Substitutions in a nanobody designed against a GYD domain-containing protein

The target was a GYD domain-containing protein from a Chloroflexota bacterium: MSTRVALIVIGTFKQDWFGLAPVAQSDFVARVGKIADAAGLEPQTGYRLTATPGAFLEVWEGADRTAVDQAVRELQAMGYTRYIDARWLIGEREVGEPKVRASRSTNGPKVRRR

The starting nanobody, numbered sequentially along its chain, was: QVQLQESGGGLVQAGGSLRLSCAASGRTSGIYEMAWFRQTPGKEREFVAAIFRFFPASLYADSVKGRLTISRGNAKNTVSLQMNVLKPDDTAVYYCAAFQYNDDDNVVYWGQGTQVTVSS

Modelled complex:
């Protein structure tokens, strides 16, 4: 079974984005959506980050790492970062095993077993 | 193939608030943008606000910035328009629109419209 994979985008809209006519903004959004859909990604959640105007966090989920890696390459190739200053983080969904309870080696109990 | 159902319109006094909702159903794959437009008799439809599926960005007409807020609804393919500090000039039929991008076809679907009337 493949492990579900998250693509986390932490981004800030650049000045060039705000200079686009509304139709060009919509065309860009459509191209992003087509790439994400083709890779089988689904939006999970999104936040406007309040410390910086135009900053956001988006989480998309896909079936596997290969799909996510391809989507990132295609987004970069189509010019995503011309308009968005983006950091890309990739995480794997935990499956099957109980999560270790958070503790530091000096301060807390460890998960005894699953 | 896509049906839009609007709700939330009505009569309100100036300074009041309304919340419009719109839900898309049917073959909704390829919808990456939903929007609100409004129309007064004798004028063209006017853009109000838009929201995107794969971005937490929103667009607003200058005339409504700070008073109207578009947001994603709790359900997939649902959007809301929170309308605060309403003015008589906001009186219009408000239309929900969904933009679908499939293959070579780009299609705009429209709701039936919901009347918003702001009395002075």
């Amino acid at each position: 079974m493949s492990t579900r994979v998250a693509l986390i985008v932490i981004g800030t809209f650049k000045q060039d984005w705000f200079g686009l006519a509304p139709v060009a903004q919509s065309d860009f959004v459509a191209r992003v959506g087509k790439i994400a859909d083709a890779a089988g990604l689904e939006p999970q959640t999104g936040y406007r980050l309040t410390a910086t105007p135009g900053a956001f966090l988006e989480v998309w989920e896909g079936a596997d790492r290969t799909a996510v890696d391809q989507a990132v390459r295609e987004l970069q190739a189509m010019g995503y970062t011309r308009y968005i200053d983006a950091r890309w983080l990739i995480g794997e969904r935990e499956v099957g095993e109980p999560k270790v309870r958070a503790s530091r080696s000096t301060n807390g109990p460890k998960v005894r077993r699953r | 193939q896509v049906q839009l159902q609007e709700s939330g319109g009505g009569l309100v006094q100036a300074g009041g608030s309304l919340r419009l909702s719109c839900a898309a159903s049917g073959r909704t794959s390829g919808i990456y943008e939903m929007a609100w437009f409004r129309q007064t008799p004798g004028k063209e439809r006017e853009f109000v606000a838009a929201i995107f599926r794969f971005f937490p960005a929103s667009l607003y007409a200058d005339s409504v910035k700070g008073r109207l807020t578009i947001s994603r609804g709790n359900a997939k393919n649902t959007v809301s328009l929170q309308m605060n500090v309403l003015k008589p000039d906001d009186t219009a039929v408000y239309y929900c629109a969904a933009f679908q991008y499939n293959d070579d076809d780009n299609v705009v679907y429209w709701g039936q419209g919901t009347q918003v009337t702001v009395s002075s």

All structures here were computer models of the target with its binder, and all binding outcomes were predictions from those models, not measurements.

The first variant combined Y32->V in CDR1 with P56->V in CDR2 and was predicted to diminish binding sharply relative to the starting design, which remained the baseline. Binder Y32 had rested on a target helix at A30, G33, K34 and D37, hydrogen bonding to D37 and the G33 backbone, while P56 lay against target strand residues F56 and E58. No reliable pose emerged. Valine lacks both tyrosine's reach and proline's rigidity, so either loss might have mattered.

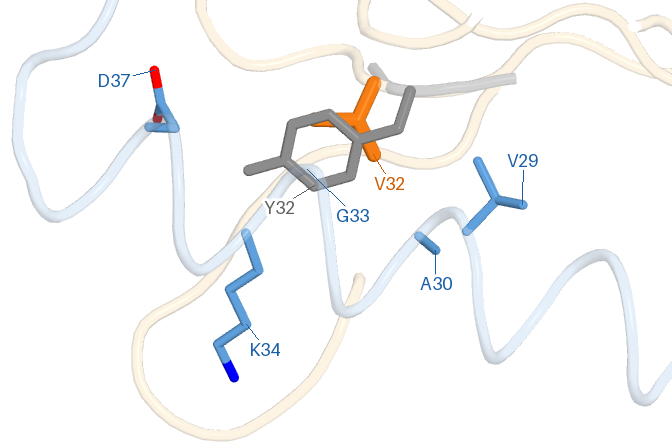
Y32->V near target A30, G33, K34 and D37, with the old side chain in gray, the new one in orange and target residues in blue. Throughout, dashed lines are the polar contacts of just the one model drawn; the text goes by what most predictions agree on, which may be fewer bonds.

Y32->W, with F55->L and A57->N in CDR2, was predicted to diminish binding greatly. Binder F55 had occupied a hydrophobic patch formed by target F13, F28, V29, V32, Y80 and I84, with A57 beside F13. The variant could not be placed with confidence, and no single substitution could be blamed.

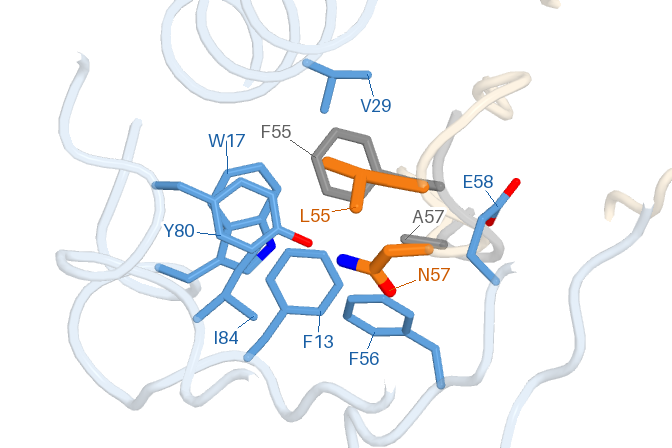
F55->L and A57->N near target F13, W17, V29, Y80 and I84.

Together, Y32->W, F54->W in CDR2 and N106->S in CDR3 were predicted to diminish binding. W32 lay on target S26, V29 and A30 without the tyrosine's hydrogen bonds. W54 kept target G33, P43 and W60 but traded A36 for D37, and S106 only grazed A30. Salt bridges from binder R53 to target E42 and from framework R72 to target E58 disappeared, suggesting that the larger rings disturbed the surrounding fit.

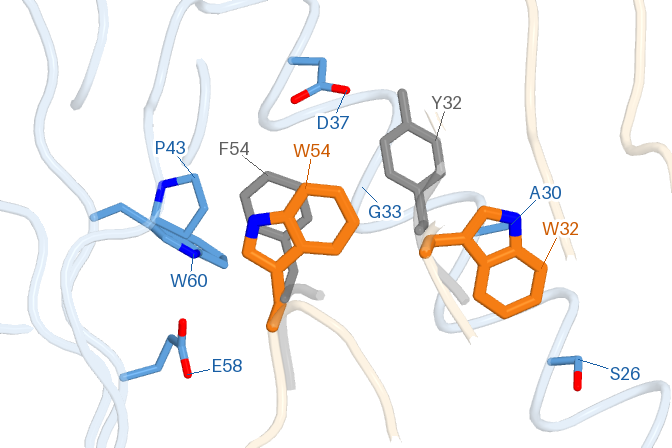
F54->W and Y32->W near target S26, A30, G33, P43 and W60.

The combination of Y32->W, F55->L and Q100->K in CDR3 was predicted to boost binding greatly, and it became the baseline. The pose shifted, with W32 settling on target V29 and A30. L55 held most of the hydrophobic patch, giving up target V32 but adding W17 and F56, while binder F52 gained target W17, Q25 and S26. The smaller leucine may have let CDR2 seat differently. Position 100 made no lasting contact before or after. Since the second variant also carried W32 and L55, the gap between the two pointed to harm from N57, help from K100, or both.

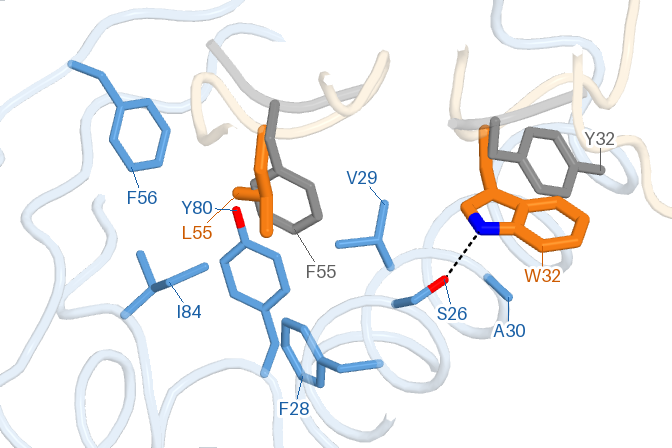
F55->L and Y32->W near target F28, V29, A30, F56 and I84.

A large drop in binding was predicted for G30->A and E33->D in CDR1 with F54->P, and the baseline stood. Binder G30 had skimmed target D37, E33 had hydrogen bonded to S26, and F54 had lain between the helix and target P43 and W60. No dependable complex was obtained. Proline removes the aromatic ring and constrains the backbone, and the shorter aspartate might not reach S26.

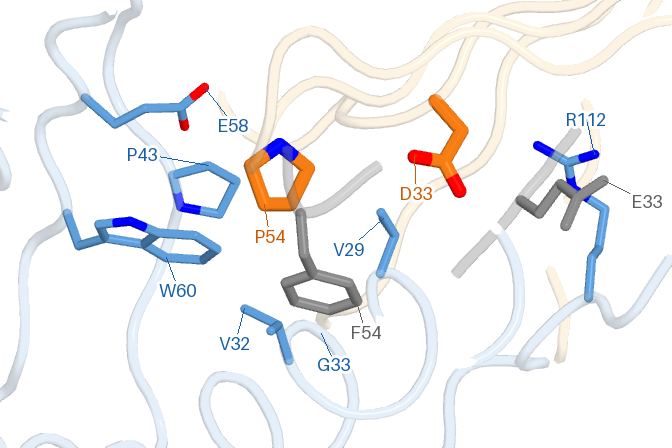
F54->P and E33->D near target V32, G33, P43 and W60.

W32->L, L55->W and P56->H were predicted to diminish binding severely. These positions had covered, respectively, target V29 and A30, the hydrophobic patch, and target F13, F56 and E58. The pose became uncertain. Tryptophan may have been too bulky for a site that accommodated leucine and phenylalanine, although the other changes could equally have been responsible.

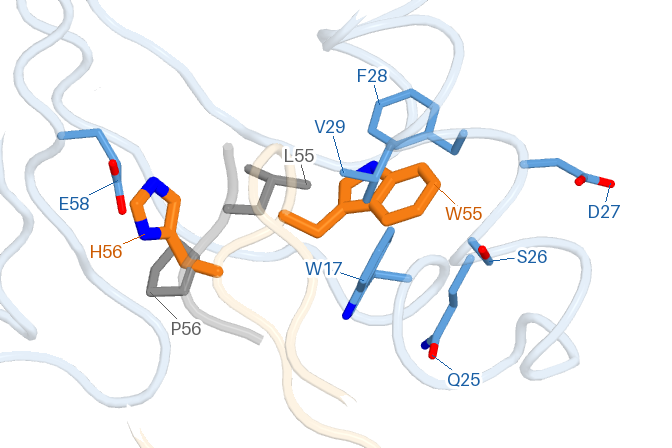
L55->W and P56->H, overlaid on the earlier design's pose, near target W17, F28, V29 and E58.

With W32->Y, R53->K in CDR2 and V107->I in CDR3, predicted binding was essentially unchanged, so the baseline was retained. In a shifted pose, Y32 recovered its hydrogen bond to target D37. K53 preserved the salt bridge to target E42 and the contact with P43, as another long, positive side chain might, and position 107 still had no steady partner. Binder F54 gained target L41 and E42 while F52 lost Q25 and S26, apparently an even exchange.

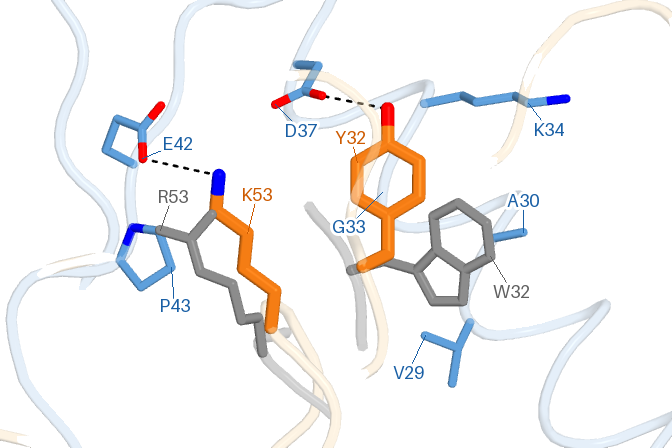
W32->Y and R53->K near target G33, K34, D37, E42 and P43.

The variant with S29->D in CDR1, F54->I and Y101->F in CDR3 was predicted to diminish binding and was set aside. Binder S29 had brushed target D37 and E42, whereas D29, which shares their negative charge, made no stable contact. I54 kept target P43 and W60 but exchanged G33 and A36 for V29, and F101 moved from target K34 to G33 and D37. As the pose shifted, binder R53 lost both E42 and P43. Charge repulsion or poorer filling at position 54 could have contributed.

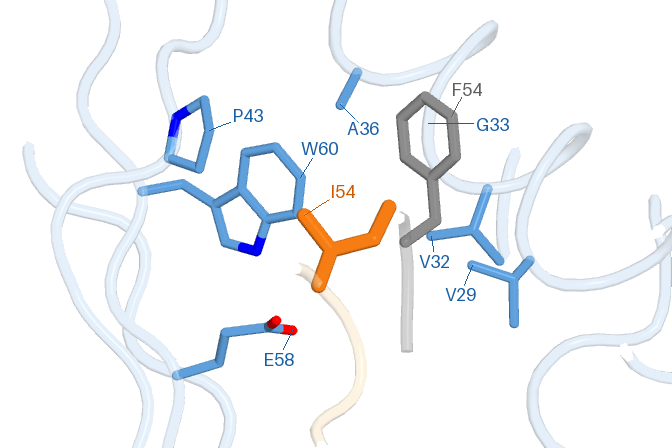
F54->I near target V29, V32, G33, A36, P43 and W60.

Two CDR3 substitutions, Y101->A and D105->G, were predicted to boost binding, and both entered the baseline. A101 touched target K34 just as the tyrosine had, and position 105 had no persistent contact in either form. The contacts did not explain the gain, though they suggested that a ring at 101 was dispensable.

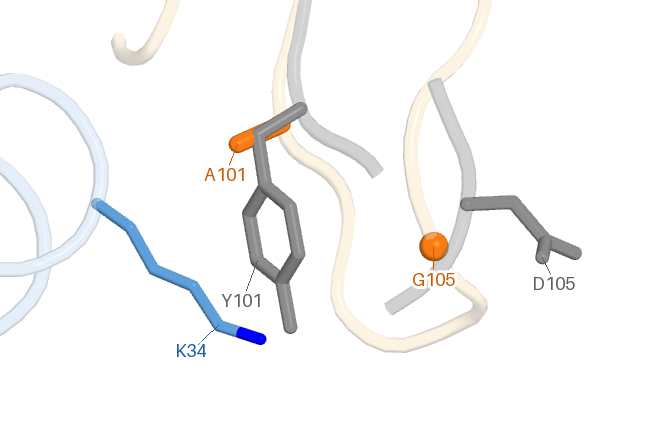
Y101->A and D105->G, with target K34 shown.

In CDR2, A57->N with S58->T was predicted to diminish binding greatly. Binder A57 had lightly touched target F13 and W17, while S58 had no steady partner. The model gave no trustworthy pose. A larger, polar amide might fit poorly beside those aromatic rings, but the threonine's effect could not be separated from it.

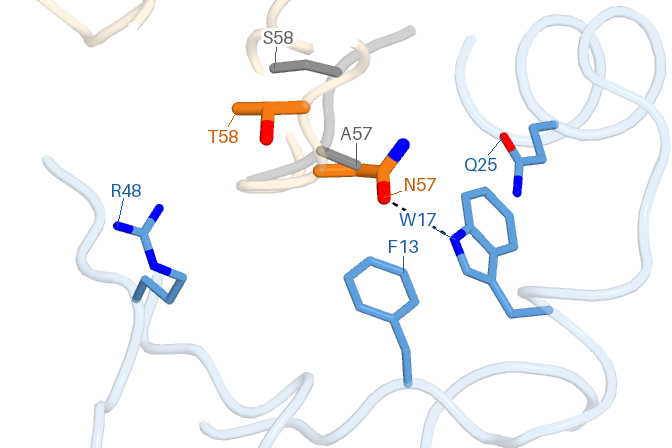
A57->N and S58->T near target F13, W17 and Q25.

Pairing A57->N with N106->D was also predicted to diminish binding by a wide margin. Binder N106 had made no regular contact with the target, and again the complex could not be modeled with confidence. The recurrence of N57 alongside different substitutions strengthened the suspicion that it suited the surface at target F13 and W17 poorly.

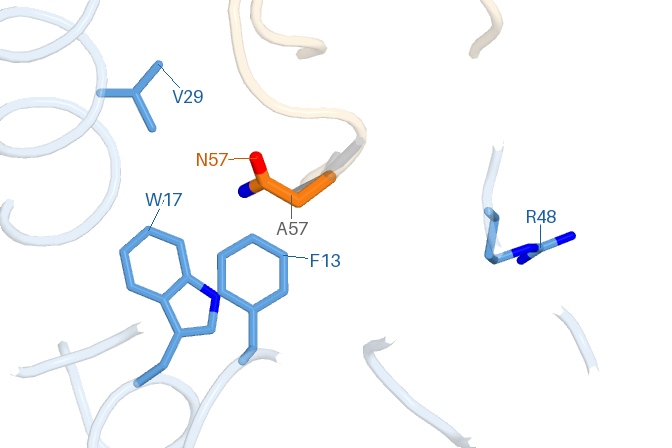
A57->N near target F13, W17 and V29.

A57->N, A101->F and N106->D together were predicted to diminish binding heavily, leaving the baseline unchanged. This time a pose was available. N57 pressed against target F13 and W17, F101 spread over G33, K34 and D37, and D106 formed a salt bridge with K34. However, binder F52 and L55 both lost target W17, and F52 also lost Q25. The new CDR3 contacts apparently could not make up for a disturbed CDR2.

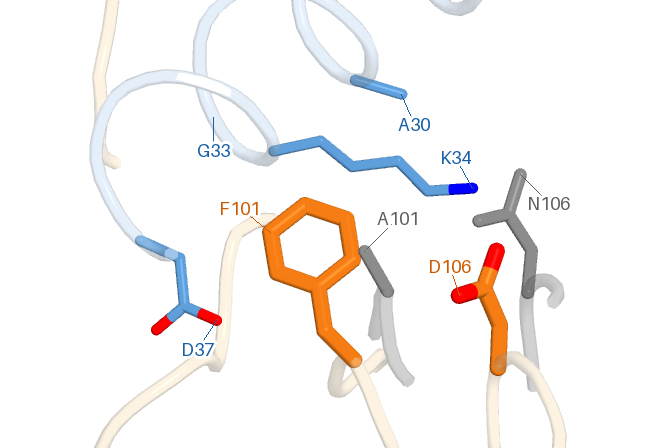
A101->F and N106->D near target A30, G33, K34 and D37.

For G30->K, F52->L in CDR2 and A57->E, the prediction was greatly diminished binding. Binder F52 had covered target W17, Q25, S26 and V29, while G30 and A57 made only glancing contacts. No convincing pose was found. Leucine offers less flat surface than phenylalanine, and glutamate would bring a charge next to target F13 and W17, so there was more than one plausible cause.

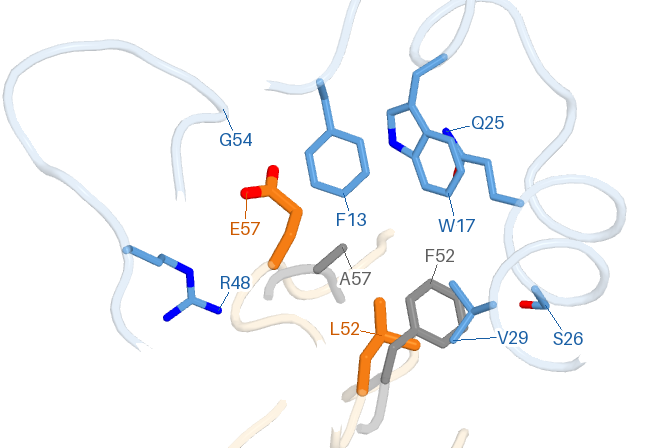
F52->L and A57->E near target F13, W17, Q25, S26 and V29.

R53->W with A101->F was predicted to diminish binding and was not carried forward. W53 touched target P43, as arginine had in this baseline, but could offer no positive charge to the nearby E42. F101 extended from target K34 to A30, G33 and D37, and binder S29 gained a hydrogen bond to E42. Meanwhile binder F52 and L55 lost target W17, and F52 lost Q25, which may have outweighed those additions.

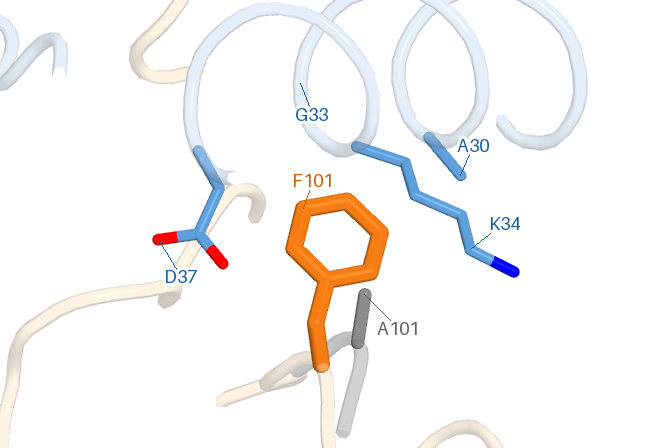
A101->F near target A30, G33, K34 and D37.

Within CDR1, G30->F and E33->I were predicted to diminish binding steeply. Binder G30 had sat just within reach of target D37, and E33 had hydrogen bonded to S26. The binder's placement was unresolved. Isoleucine cannot make that side-chain bond, and a large hydrophobic ring may have been a poor neighbor for the aspartate.

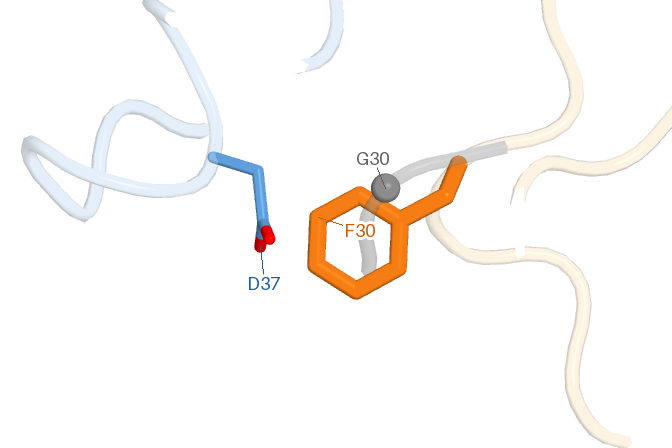
G30->F near target D37.

L55->G with A101->R was predicted to diminish binding greatly. The binder adopted a different pose, in which R101, replacing an alanine against target K34, formed a salt bridge with D37. L55 had contacted target F13, W17, F28, F56 and I84, but G55 only skimmed F13. The likeliest reading was that an added ion pair could not replace a side chain filling the hydrophobic patch.

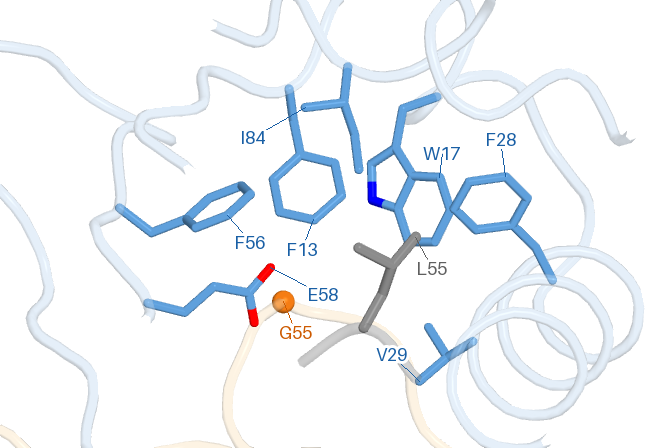
L55->G near target F13, W17, F28, F56 and I84.

The set G30->N, W32->Y and A57->S was predicted to boost binding and became the baseline. N30, like glycine, only brushed target D37. Y32 gave up the tryptophan's contacts with target V29 and A30 and its hydrogen bond to the S26 backbone, instead lying on G33, K34 and D37 and hydrogen bonding to D37. S57 settled against target F13, perhaps because serine is small enough to fit there. Binder F54 gained target L41, while F52 lost Q25 and S26 and L55 lost F56. The seventh variant had also restored tyrosine, without a net gain, so the credit belonged to the combination.

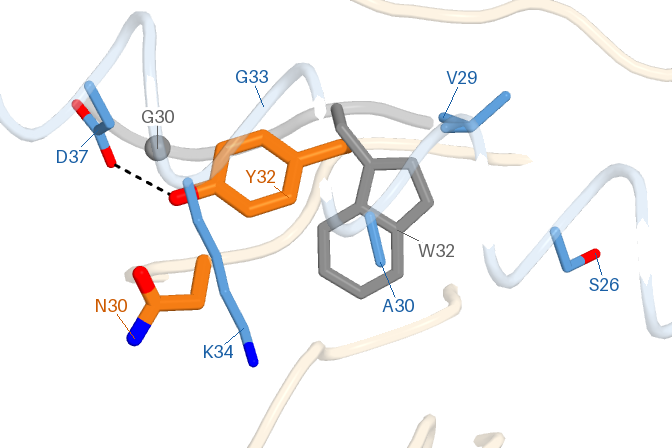
W32->Y and G30->N near target V29, A30, G33, K34 and D37.

Y32->W with A101->F was predicted to leave binding about the same, and the baseline was kept. As the pose shifted, W32 returned to target V29 and A30 and hydrogen bonded to S26. F101, replacing an alanine on target A30, took over the surface at G33, K34 and D37 that tyrosine had vacated. Binder F52 regained target Q25 and S26, but R53 lost E42 and P43, and F54 lost A36. The two ways of covering the helix seemed comparable.

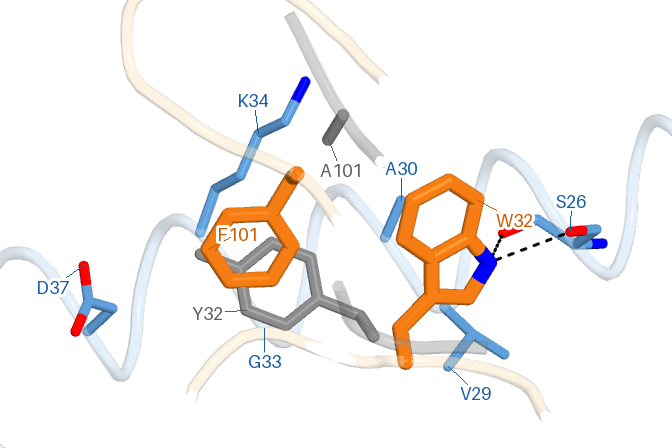
Y32->W and A101->F near target S26, V29, A30, G33, K34 and D37.

The best design overall was the seventeenth variant, which carried G30->N, F55->L, A57->S, Q100->K, Y101->A and D105->G relative to the start. Its interface was modeled with confidence, and it was predicted to bind far better than the starting nanobody.

Its sequence was: QVQLQESGGGLVQAGGSLRLSCAASGRTSNIYEMAWFRQTPGKEREFVAAIFRFLPSSLYADSVKGRLTISRGNAKNTVSLQMNVLKPDDTAVYYCAAFKANDDGNVVYWGQGTQVTVSS

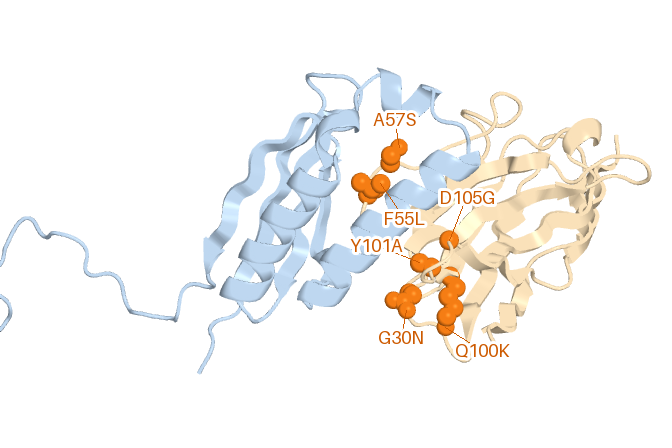
The whole final complex, with the target in pale blue, the binder in pale orange and side chains that differ from the start as orange spheres.

The predictions favored an interface carried by a hydrophobic CDR2. Leucine at binder position 55 filled the patch at target F13, W17, F28, V29 and Y80. It was flanked by F52 on target W17 and V29, F54 between the helix and target P43 and W60, and P56 on target F13, F56 and E58. Position 57 did best when small, as alanine or serine, and position 53 with arginine or lysine facing target E42. Along the helix, the models favored an aromatic residue at binder 32, either tyrosine toward target D37 or tryptophan toward V29 and A30, with E33 hydrogen bonding to target S26. Alanine sufficed at 101, and in the best design binder N102 and N106 added hydrogen bonds to target K34 and the S26 backbone.

The predictions disfavored variants with asparagine or glutamate at 57, glycine or tryptophan at 55, a nonaromatic residue at 32, or replacements for E33, F52, F54 or P56. Because substitutions always came in groups, these cautions were inferences, best supported for N57. New salt bridges from CDR3 did not rescue predicted binding when CDR2 lost hydrophobic contacts.